The target was a response regulator from the Alteromonas/Salinimonas group.

Target sequence: MSFTVLVCDDSAIARKMAIRSLPAALQNNVVQAADGQQALSILSAQRIDLLLLDLTMPVLDGVGVLESIRQHMHEVFVLVISGDIQPHMQQKIRQFNVLGFLPKPVCTTRMSYTLSQYGLY

Starting binder sequence: QEIEIFPIDPQAVVFMFRRFARYVRAGGSSSEAEHHASRILRRLLEHLRKAKDEDPEFLAGIKEDLREVAKQLVDYAYPNAEYFRAILEILE

The two are predicted to dock like this:
């Protein structure tokens, strides 16, 4: 039994940074997606325990991913990571029952604290 | 700039317990698995105790869902029985 993390961001560097911000124990089973559509395909094809989700992506943005997760009732913890911290967007994200909202670049301490609140680390 | 960690969501607490139950029912009883399960139960108990004392509507909103998960575990023996027992007492 493993804990699987999906990292969804259109920047390969951003995905690598997000992976490195995870506690070491969670870095062993990570799947990557370059856009929201890839993320949804992965969520449909396998069990994902934690989604690290960027909001600003081509094809399907992060809000579109959140709407699909809610519509299809996927059981996945979502942590939003974004460089765009606008109050309106933060309020919109809260309606989707995400664990939280972390700005880029992701702080390892903040990542670990958030995950520990839910027993995920 | 504002960094916000949301207050813990009541449905996330249910999700924590469901994840624990799925893990246990799948037969994950290795040493690593037991440590992970222990962290989940401990954090779950902490959230439930806080809710019982400070936010009864939080607890009331998820109590039946948590009871349904607990029914799947009635006969399970595991190393952290004290955390599980304390959780069951809150769910009464």
């Amino acid at each position: 039994m493993s804990f699987t993390v999906l990292v969804c961001d259109d920047s390969a560097i951003a995905r690598k940074m997000a992976i490195r911000s995870l506690p070491a124990a969670l870095q062993n089973n990570v799947v990557q997606a370059a856009d929201g559509q890839q993320a949804l395909s992965i969520l449909s094809a396998q069990r994902i325990d934690l989604l690290l989700l960027d909001l600003t992506m081509p094809v399907l943005d992060g809000v579109g991913v959140l709407e699909s997760i809610r519509q299809h009732m996927h059981e996945v913890f979502v942590l939003v990571i974004s460089g765009d911290i606008q109050p309106h967007m933060q309020q919109k994200i809260r309606q989707f029952n995400v664990l939280g909202f972390l700005p880029k670049p992701v702080c390892t301490t903040r990542m670990s604290y958030t995950l520990s609140q839910y027993g995920l680390y | 700039q504002e960094i916000e960690i949301f207050p813990i969501d009541p449905q996330a607490v249910v999700f924590m317990f469901r994840r624990f139950a799925r893990y246990v029912r799948a037969g994950g009883s290795s040493s690593e698995a037991e440590h992970h399960a222990s962290r989940i139960l401990r954090r779950l108990l902490e959230h439930l105790r806080k809710a019982k004392d400070e936010d009864p509507e939080f607890l009331a909103g998820i109590k039946e869902d948590l009871r349904e998960v607990a029914k799947q575990l009635v006969d399970y023996a595991y190393p952290n029985a004290e955390y599980f027992r304390a959780i069951l007492e809150i769910l009464e």

All the structures and binding effects I describe were computed, and it would take experiments to confirm them.

We begin with I40L, in the binder's second helix. If tested, this variant should come out behind the starting design, which served as the parent sequence. Leucine is about as large and as hydrophobic as isoleucine, but it branches farther from the backbone. Neither sequence could be placed on the target with confidence, so I had no contacts with which to explain the difference.

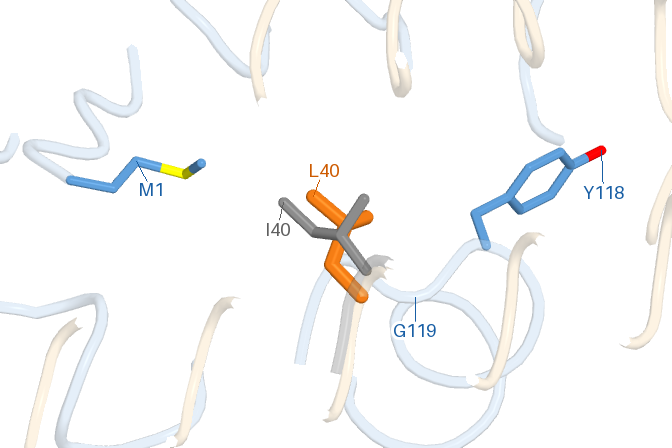
The I40L replacement near target Met1, Tyr118 and Gly119, with the old side chain in gray, the new one in orange and target residues in blue. Throughout, dashed lines are the polar contacts of just the one model drawn; the text follows the consensus of the predictions, so the two can differ.

Next came E4K/D9S/R39M, and the predicted grip of this variant on the target loosened. It reversed one charge and removed another in the binder's opening loop, and took a positive charge off the second helix. Again there was no dependable binding position before or after, and I could not single out any replacement. The starting design remained the parent sequence.

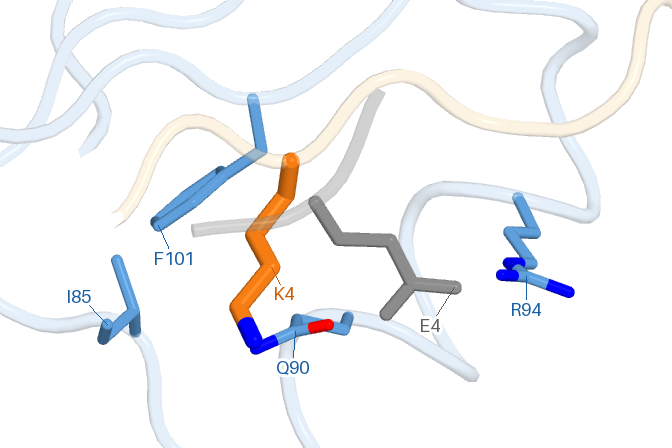
The E4K replacement, shown with target Ile85, Gln90, Arg94 and Phe101.

For the D9T/H36R variant, binding to the target probably improved. The binder now settled into a credible position. Its Thr9, in the opening loop, formed a hydrogen bond with target Asn97, while its Arg36, in the second helix, lay against target Phe3.

Both contacts made chemical sense. Threonine offers a hydroxyl to an amide without bringing along aspartate's charge, and arginine has a long stem and a flat tip that can rest on an aromatic ring. Either or both may have anchored the binder. The pair was carried forward in the new parent sequence.

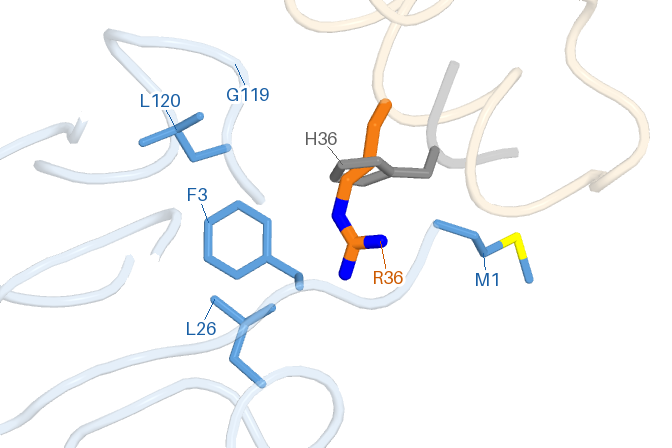
The H36R replacement among target Met1, Phe3, Leu26, Gly119 and Leu120.

Then we had P7D/R39A, which I read as a large loss for predicted binding. In the parent sequence, binder Pro7 only grazed target Arg94. Binder Arg39 did more, resting against Gly119 and Tyr121 at the end of the target chain and hydrogen bonding to the backbone of Tyr121.

The variant no longer had a reliable placement. Alanine cannot supply arginine's reach or its side-chain hydrogen bonds, which made that replacement a natural suspect. But removing proline could also have made the opening loop more flexible, and the two effects were inseparable.

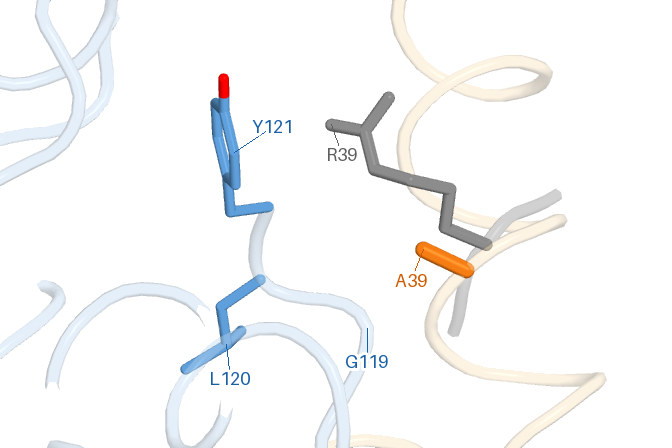
R39A, with the variant laid onto the earlier design's pose beside target Gly119, Leu120 and Tyr121.

With Q1S/I40L/R43A, the binder was predicted to hold the target much less firmly. Binder Gln1 had made no lasting contact. In the second helix, Ile40 had touched target Gly119, and Arg43 had lain against target Gln117 and Gly119 while hydrogen bonding to the backbone of Ser116.

The docking became uncertain once these were replaced. Two neighbors on the same helical face had changed together, one in shape and the other in size and charge. That may have disturbed the fit against the end of the target, though it did not tell me which residue mattered.

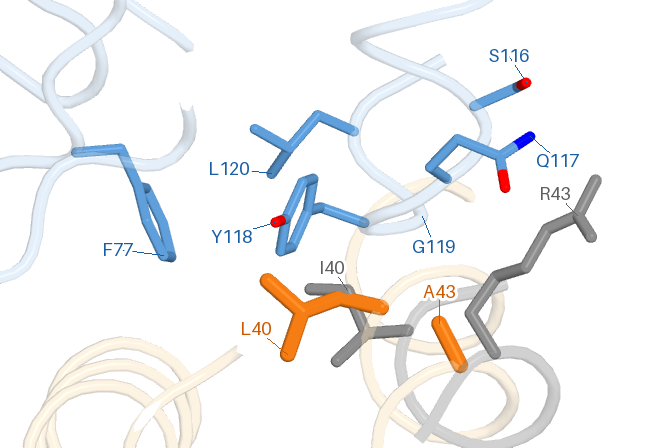
R43A and I40L, shown with target Phe77 and the stretch from Ser116 to Leu120.

The next variant was F6W/T9N/H47Q. If tested, it should fall behind the parent sequence. Phe6, in the binder's opening loop, had nestled among target Ile93, Arg94, Val98, Leu99, Gly100 and Phe101. Binder Thr9 had its hydrogen bond to target Asn97, and binder His47, in the second helix, had one to the backbone of target Gln117.

No trustworthy arrangement emerged for the variant. Tryptophan may have been too bulky for that largely hydrophobic pocket. Asparagine and glutamine can both form hydrogen bonds, but they might have presented their polar atoms in unsuitable places.

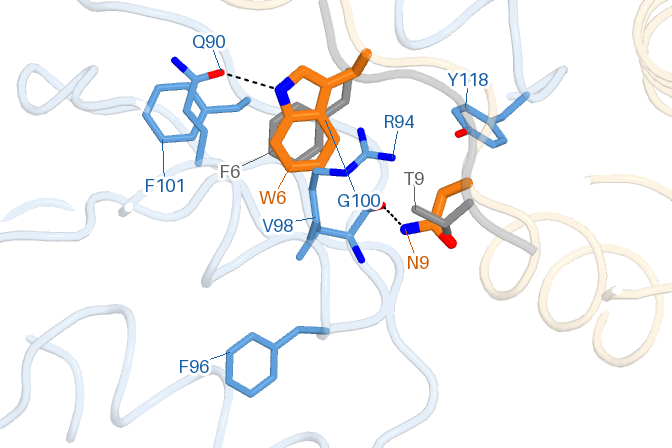
F6W and T9N, with target residues including Arg94, Val98, Gly100, Phe101 and Tyr118.

Then came Q11E on its own, and the modelled grip on the target weakened. Gln11, in the binder's first helix, had rested against target Asn97, whereas the glutamate variant could not be docked convincingly.

This comparison was informative because the two side chains have almost the same shape. Glutamate gives up the amide's ability to donate hydrogen bonds and adds a negative charge that is costly to shield from water. I inferred that this spot suited a neutral amide better than an acid.

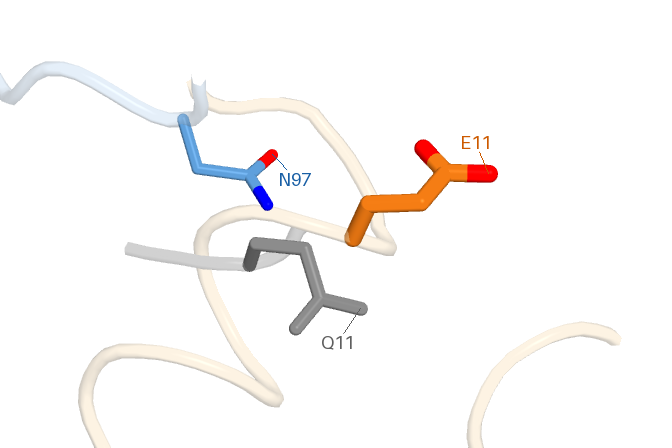
The Q11E replacement beside target Asn97.

For F6W/P7Q/Y23R, binding probably deteriorated sharply. Binder Pro7 had only brushed target Arg94, and Tyr23, in the binder's first helix, had only brushed target Phe3. Binder Phe6, by contrast, had been well surrounded in its pocket.

The model again lost track of where the binder belonged. This second setback involving tryptophan was consistent with crowding in the pocket. Still, Pro7 and Tyr23 could have supported the binder's own shape while contributing little direct contact, so the case remained circumstantial.

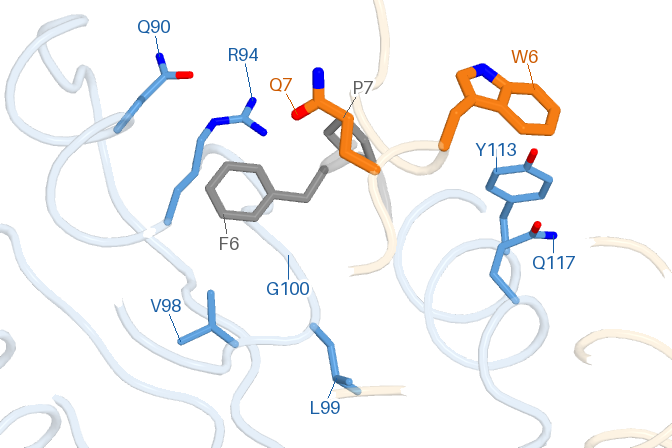
F6W and P7Q, with the variant laid onto the earlier design's pose near target Gln90, Arg94, Val98, Leu99, Gly100, Tyr113 and Gln117.

Next was I3V. The way I saw it, this was a non-event for predicted binding. Ile3, in the binder's opening loop, had touched target Pro103, and valine did the same. Valine keeps the branched hydrophobic character with one carbon fewer, and apparently that carbon added little. The parent sequence kept its isoleucine.

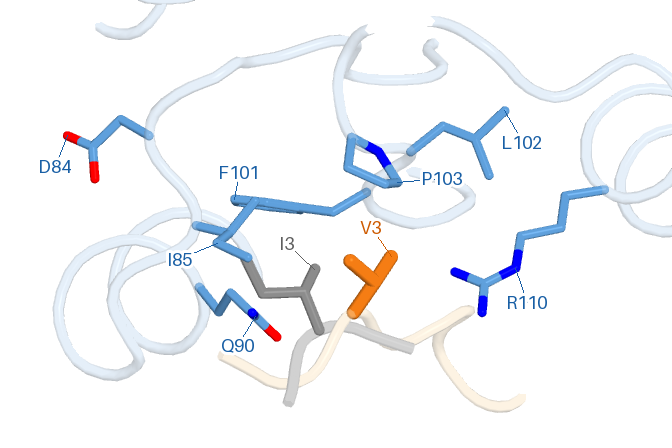
The I3V replacement, with target residues including Ile85, Phe101, Leu102, Pro103 and Arg110.

With I3R/R36L/R39Y, the binder was expected to hold the target far less firmly. The variant put a charge where binder Ile3 had met target Pro103. It also removed both the arginine lying on target Phe3 and the arginine bonded to the backbone of target Tyr121.

Its position on the target was unresolved. Leucine and tyrosine both offer packing surface, but neither reproduces arginine's long, flexible reach and charged tip. With three contacting residues changed at once, I could not apportion the loss.

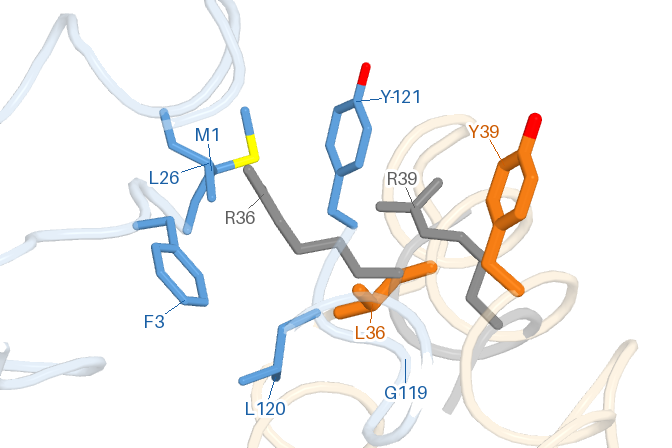
R39Y and R36L, with the variant laid onto the earlier design's pose near target Met1, Phe3, Leu26 and Gly119 to Tyr121.

We then come to R19Y, in the binder's first helix. If tested, it should come out ahead of the parent sequence. Arg19 had formed a salt bridge with target Asp49. Tyrosine kept that partner through a hydrogen bond and also brought its ring against target Phe3 and Phe77.

This suggested that the site rewarded aromatic packing enough to make up for a lost charge pair. There were also shifts elsewhere. Binder Glu4 gained a salt bridge with target Arg110, and binder Arg39 gained a hydrogen bond to the backbone of target Gly119, a residue that binder Arg43 stopped touching. Tyr19 joined the parent sequence.

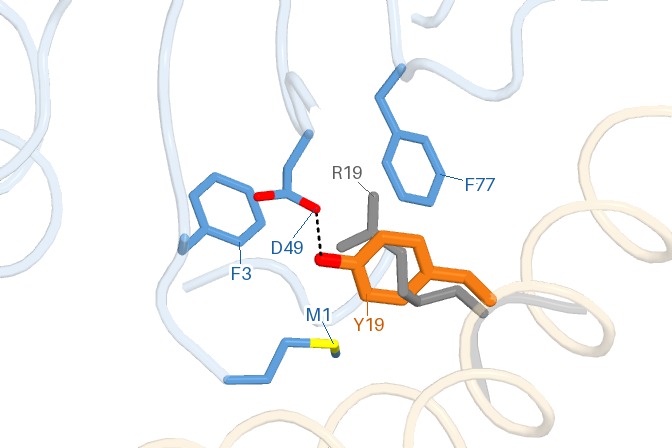
The R19Y replacement among target Met1, Phe3, Asp49 and Phe77.

With E2G/R39K/R43Y, the predicted grip loosened greatly. Binder Glu2 had no persistent partner. Binder Arg39 had been bonded to the backbones of target Gly119 and Tyr121, while binder Arg43 had been bonded to the backbone of target Ser116 and had leaned on Gln117 and Tyr118.

The variant found no secure placement. Lysine preserved the charge at position 39, but it is shorter than arginine and lacks the broad tip that can bridge backbone oxygens. That geometry may have mattered, although the bulky tyrosine or the flexible glycine could also have been responsible.

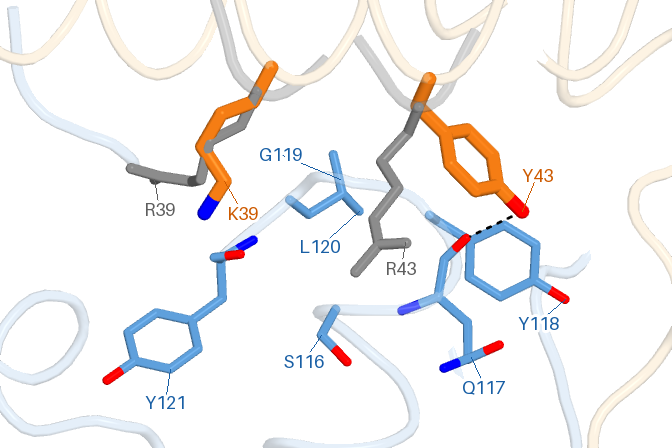
R39K and R43Y beside the target stretch from Ser116 to Tyr121.

For F6I/H47Q, binding probably deteriorated a great deal. Binder Phe6 had occupied the pocket around target Ile93, Val98 and Phe101, and binder His47 had bonded to the backbone of target Gln117. Without them, the docking was again unreliable.

Isoleucine is hydrophobic, but smaller than phenylalanine and not flat. Alongside the tryptophan variants, this hinted at a pocket that was particular about shape. I would note, though, that H47Q had now appeared in two setbacks as well.

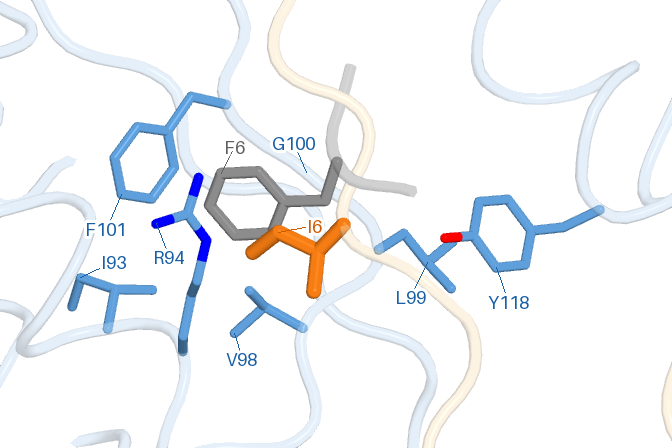
The F6I replacement, shown with target Ile93, Arg94, Val98 to Phe101 and Tyr118.

Next came E4G/F15L/R18K/R43A, which I took to be a gain for predicted binding. Binder Glu4 gave up its salt bridge with target Arg110, and the glycine replacing it made a backbone-to-backbone hydrogen bond with target Phe101. Glycine's flexibility may have let the loop approach that strand. In the first helix, Leu15 kept the phenylalanine's contacts with target Glu75 and Phe77, though not Val76. Lys18 formed a salt bridge with Glu75, where Arg18 had found no regular partner.

Binder Ala43 lost the hydrogen bond to target Ser116 and merely skimmed the surface. Elsewhere, binder Ile5 picked up target Thr114. Binder Tyr19 reached target Met1 but lost its hydrogen bond to Asp49, and binder Arg39 lost its bond to target Gly119.

No single replacement could take the credit, but Arg43 was evidently dispensable in this setting, even though R43A had been part of an earlier setback. All four replacements entered the parent sequence.

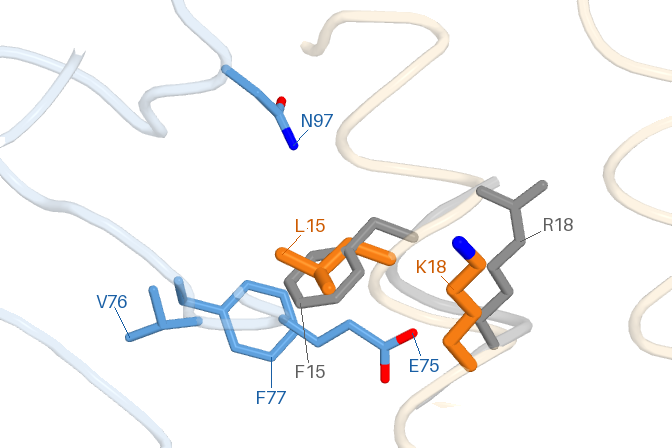
F15L and R18K near target Glu75, Val76, Phe77 and Asn97.

I40L then returned, alone, on this background. With it, the binder was modelled as holding the target less firmly. Binder Ile40 had fitted against target Gly119 and Leu120. Leucine lost that packing and instead showed a backbone-to-backbone hydrogen bond with Gly119.

Binder Ile3 also gained contact with target Leu102, while binder Phe6 gained contact with target Leu99 and a backbone hydrogen bond to target Tyr118. These additions did not translate into a better prediction, perhaps because isoleucine's local fit was worth more. Ile40 stayed.

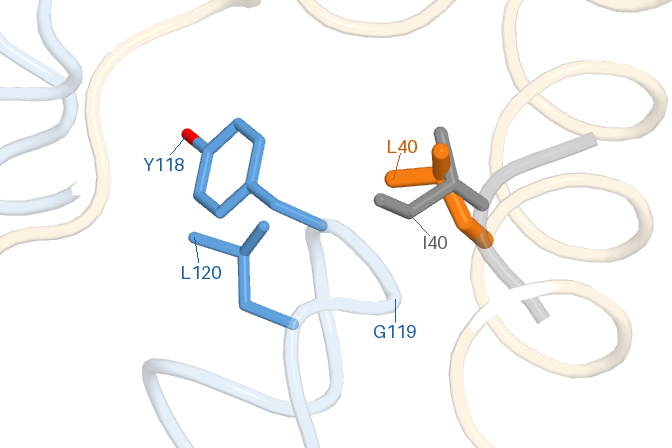
The I40L replacement beside target Tyr118, Gly119 and Leu120.

The next variant was E2P/S29G/H35R. If tested, it should come out ahead of the parent sequence. Binder positions 2, in the opening loop, and 35, in the second helix, had no sustained target contact before or after. Gly29, in a binder loop, just grazed target Met1, where serine had made no steady contact.

The contacts did little to explain this result. Proline might have stiffened the loop, glycine might have eased a turn, or the more positive overall charge might have helped, but these were guesses. All three were carried forward.

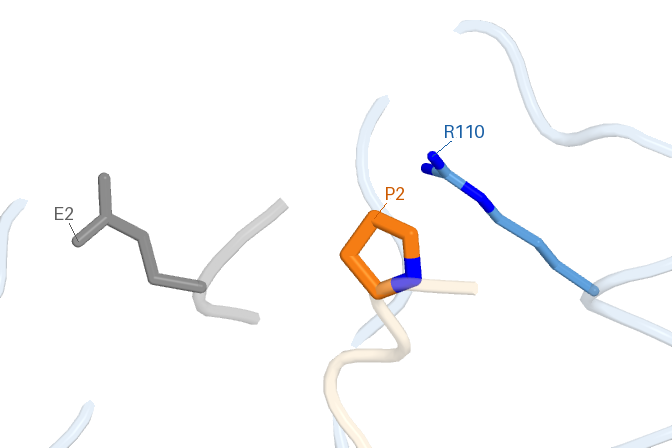
E2P near target Arg110, with the old binder laid onto the new pose.

On that parent sequence, I40L was tried again, and the predicted grip slackened. Binder Ile40 had touched both Gly119 and Leu120 of the target, while leucine touched only Gly119. In both backgrounds where I could compare contacts, leucine had lost Leu120, which suggested that isoleucine's branching put hydrophobic surface where this site could use it.

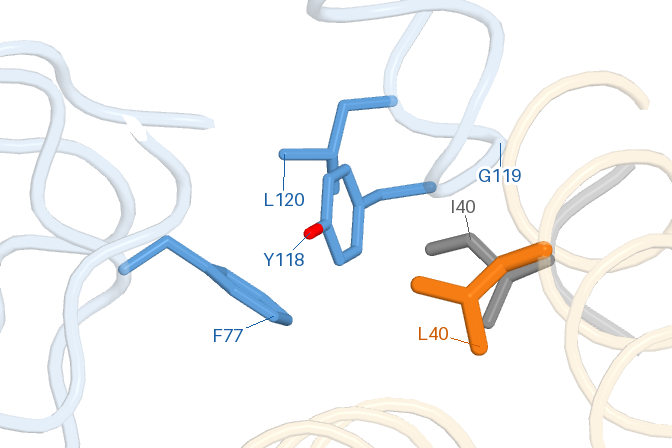
The I40L replacement with target Phe77, Tyr118, Gly119 and Leu120.

The best design overall was therefore the one carrying E2P/E4G/D9T/F15L/R18K/R19Y/S29G/H35R/H36R/R43A. It was predicted to bind far better than the starting design, and its modelled interface was a confident one.

Final binder sequence: QPIGIFPITPQAVVLMFKYFARYVRAGGGSSEAERRASRILRALLEHLRKAKDEDPEFLAGIKEDLREVAKQLVDYAYPNAEYFRAILEILE

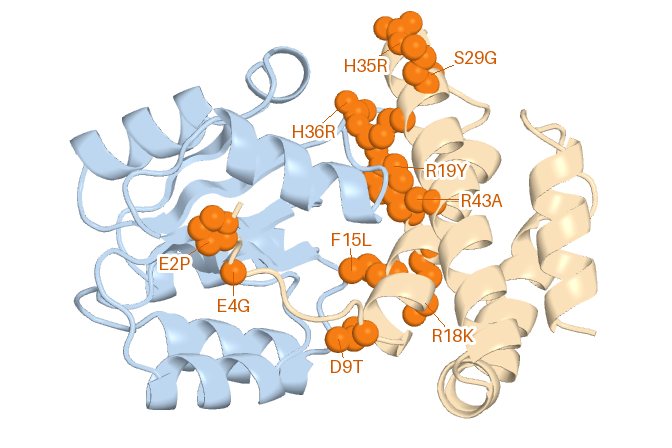
The whole final complex, with the target in pale blue, the binder in pale orange and the side chains that differ from the start as orange spheres.

So what did this target want? In the binder's opening loop, the predictions favored Phe6 in the pocket lined by target Ile93, Val98 and Phe101, with backbone hydrogen bonds from binder Gly4 and Phe6 to target Phe101 and Leu99. Binder Ile5 and Ile8 added hydrophobic contact with target Tyr113 and Tyr118, and position 3 accepted isoleucine or valine. Beside target Asn97, the preferred binder residues were neutral and polar, Thr9 and Gln11.

In the first helix, the predictions favored hydrophobic Leu15 and Met16 against target Phe77, and aromatic Tyr19 against target Met1 and Phe3. Positive side chains met the nearby acids, with binder Lys18 pairing with target Glu75 and binder Arg22 with both Asp49 and Glu75, despite the like charge of target Arg47 close by. In the second helix, they favored Arg36 on target Phe3, Ile40 against target Gly119 and Leu120, and Arg39 and His47 as hydrogen-bonding partners for the backbone of target Tyr121 and Gln117.

The clearest things to avoid were glutamate at binder position 11 and leucine at position 40, each of which lowered predicted binding on its own. I would also be wary of replacing binder Phe6, Pro7, Arg39 or His47. Every variant that did so fared worse in the predictions, although each carried other replacements too.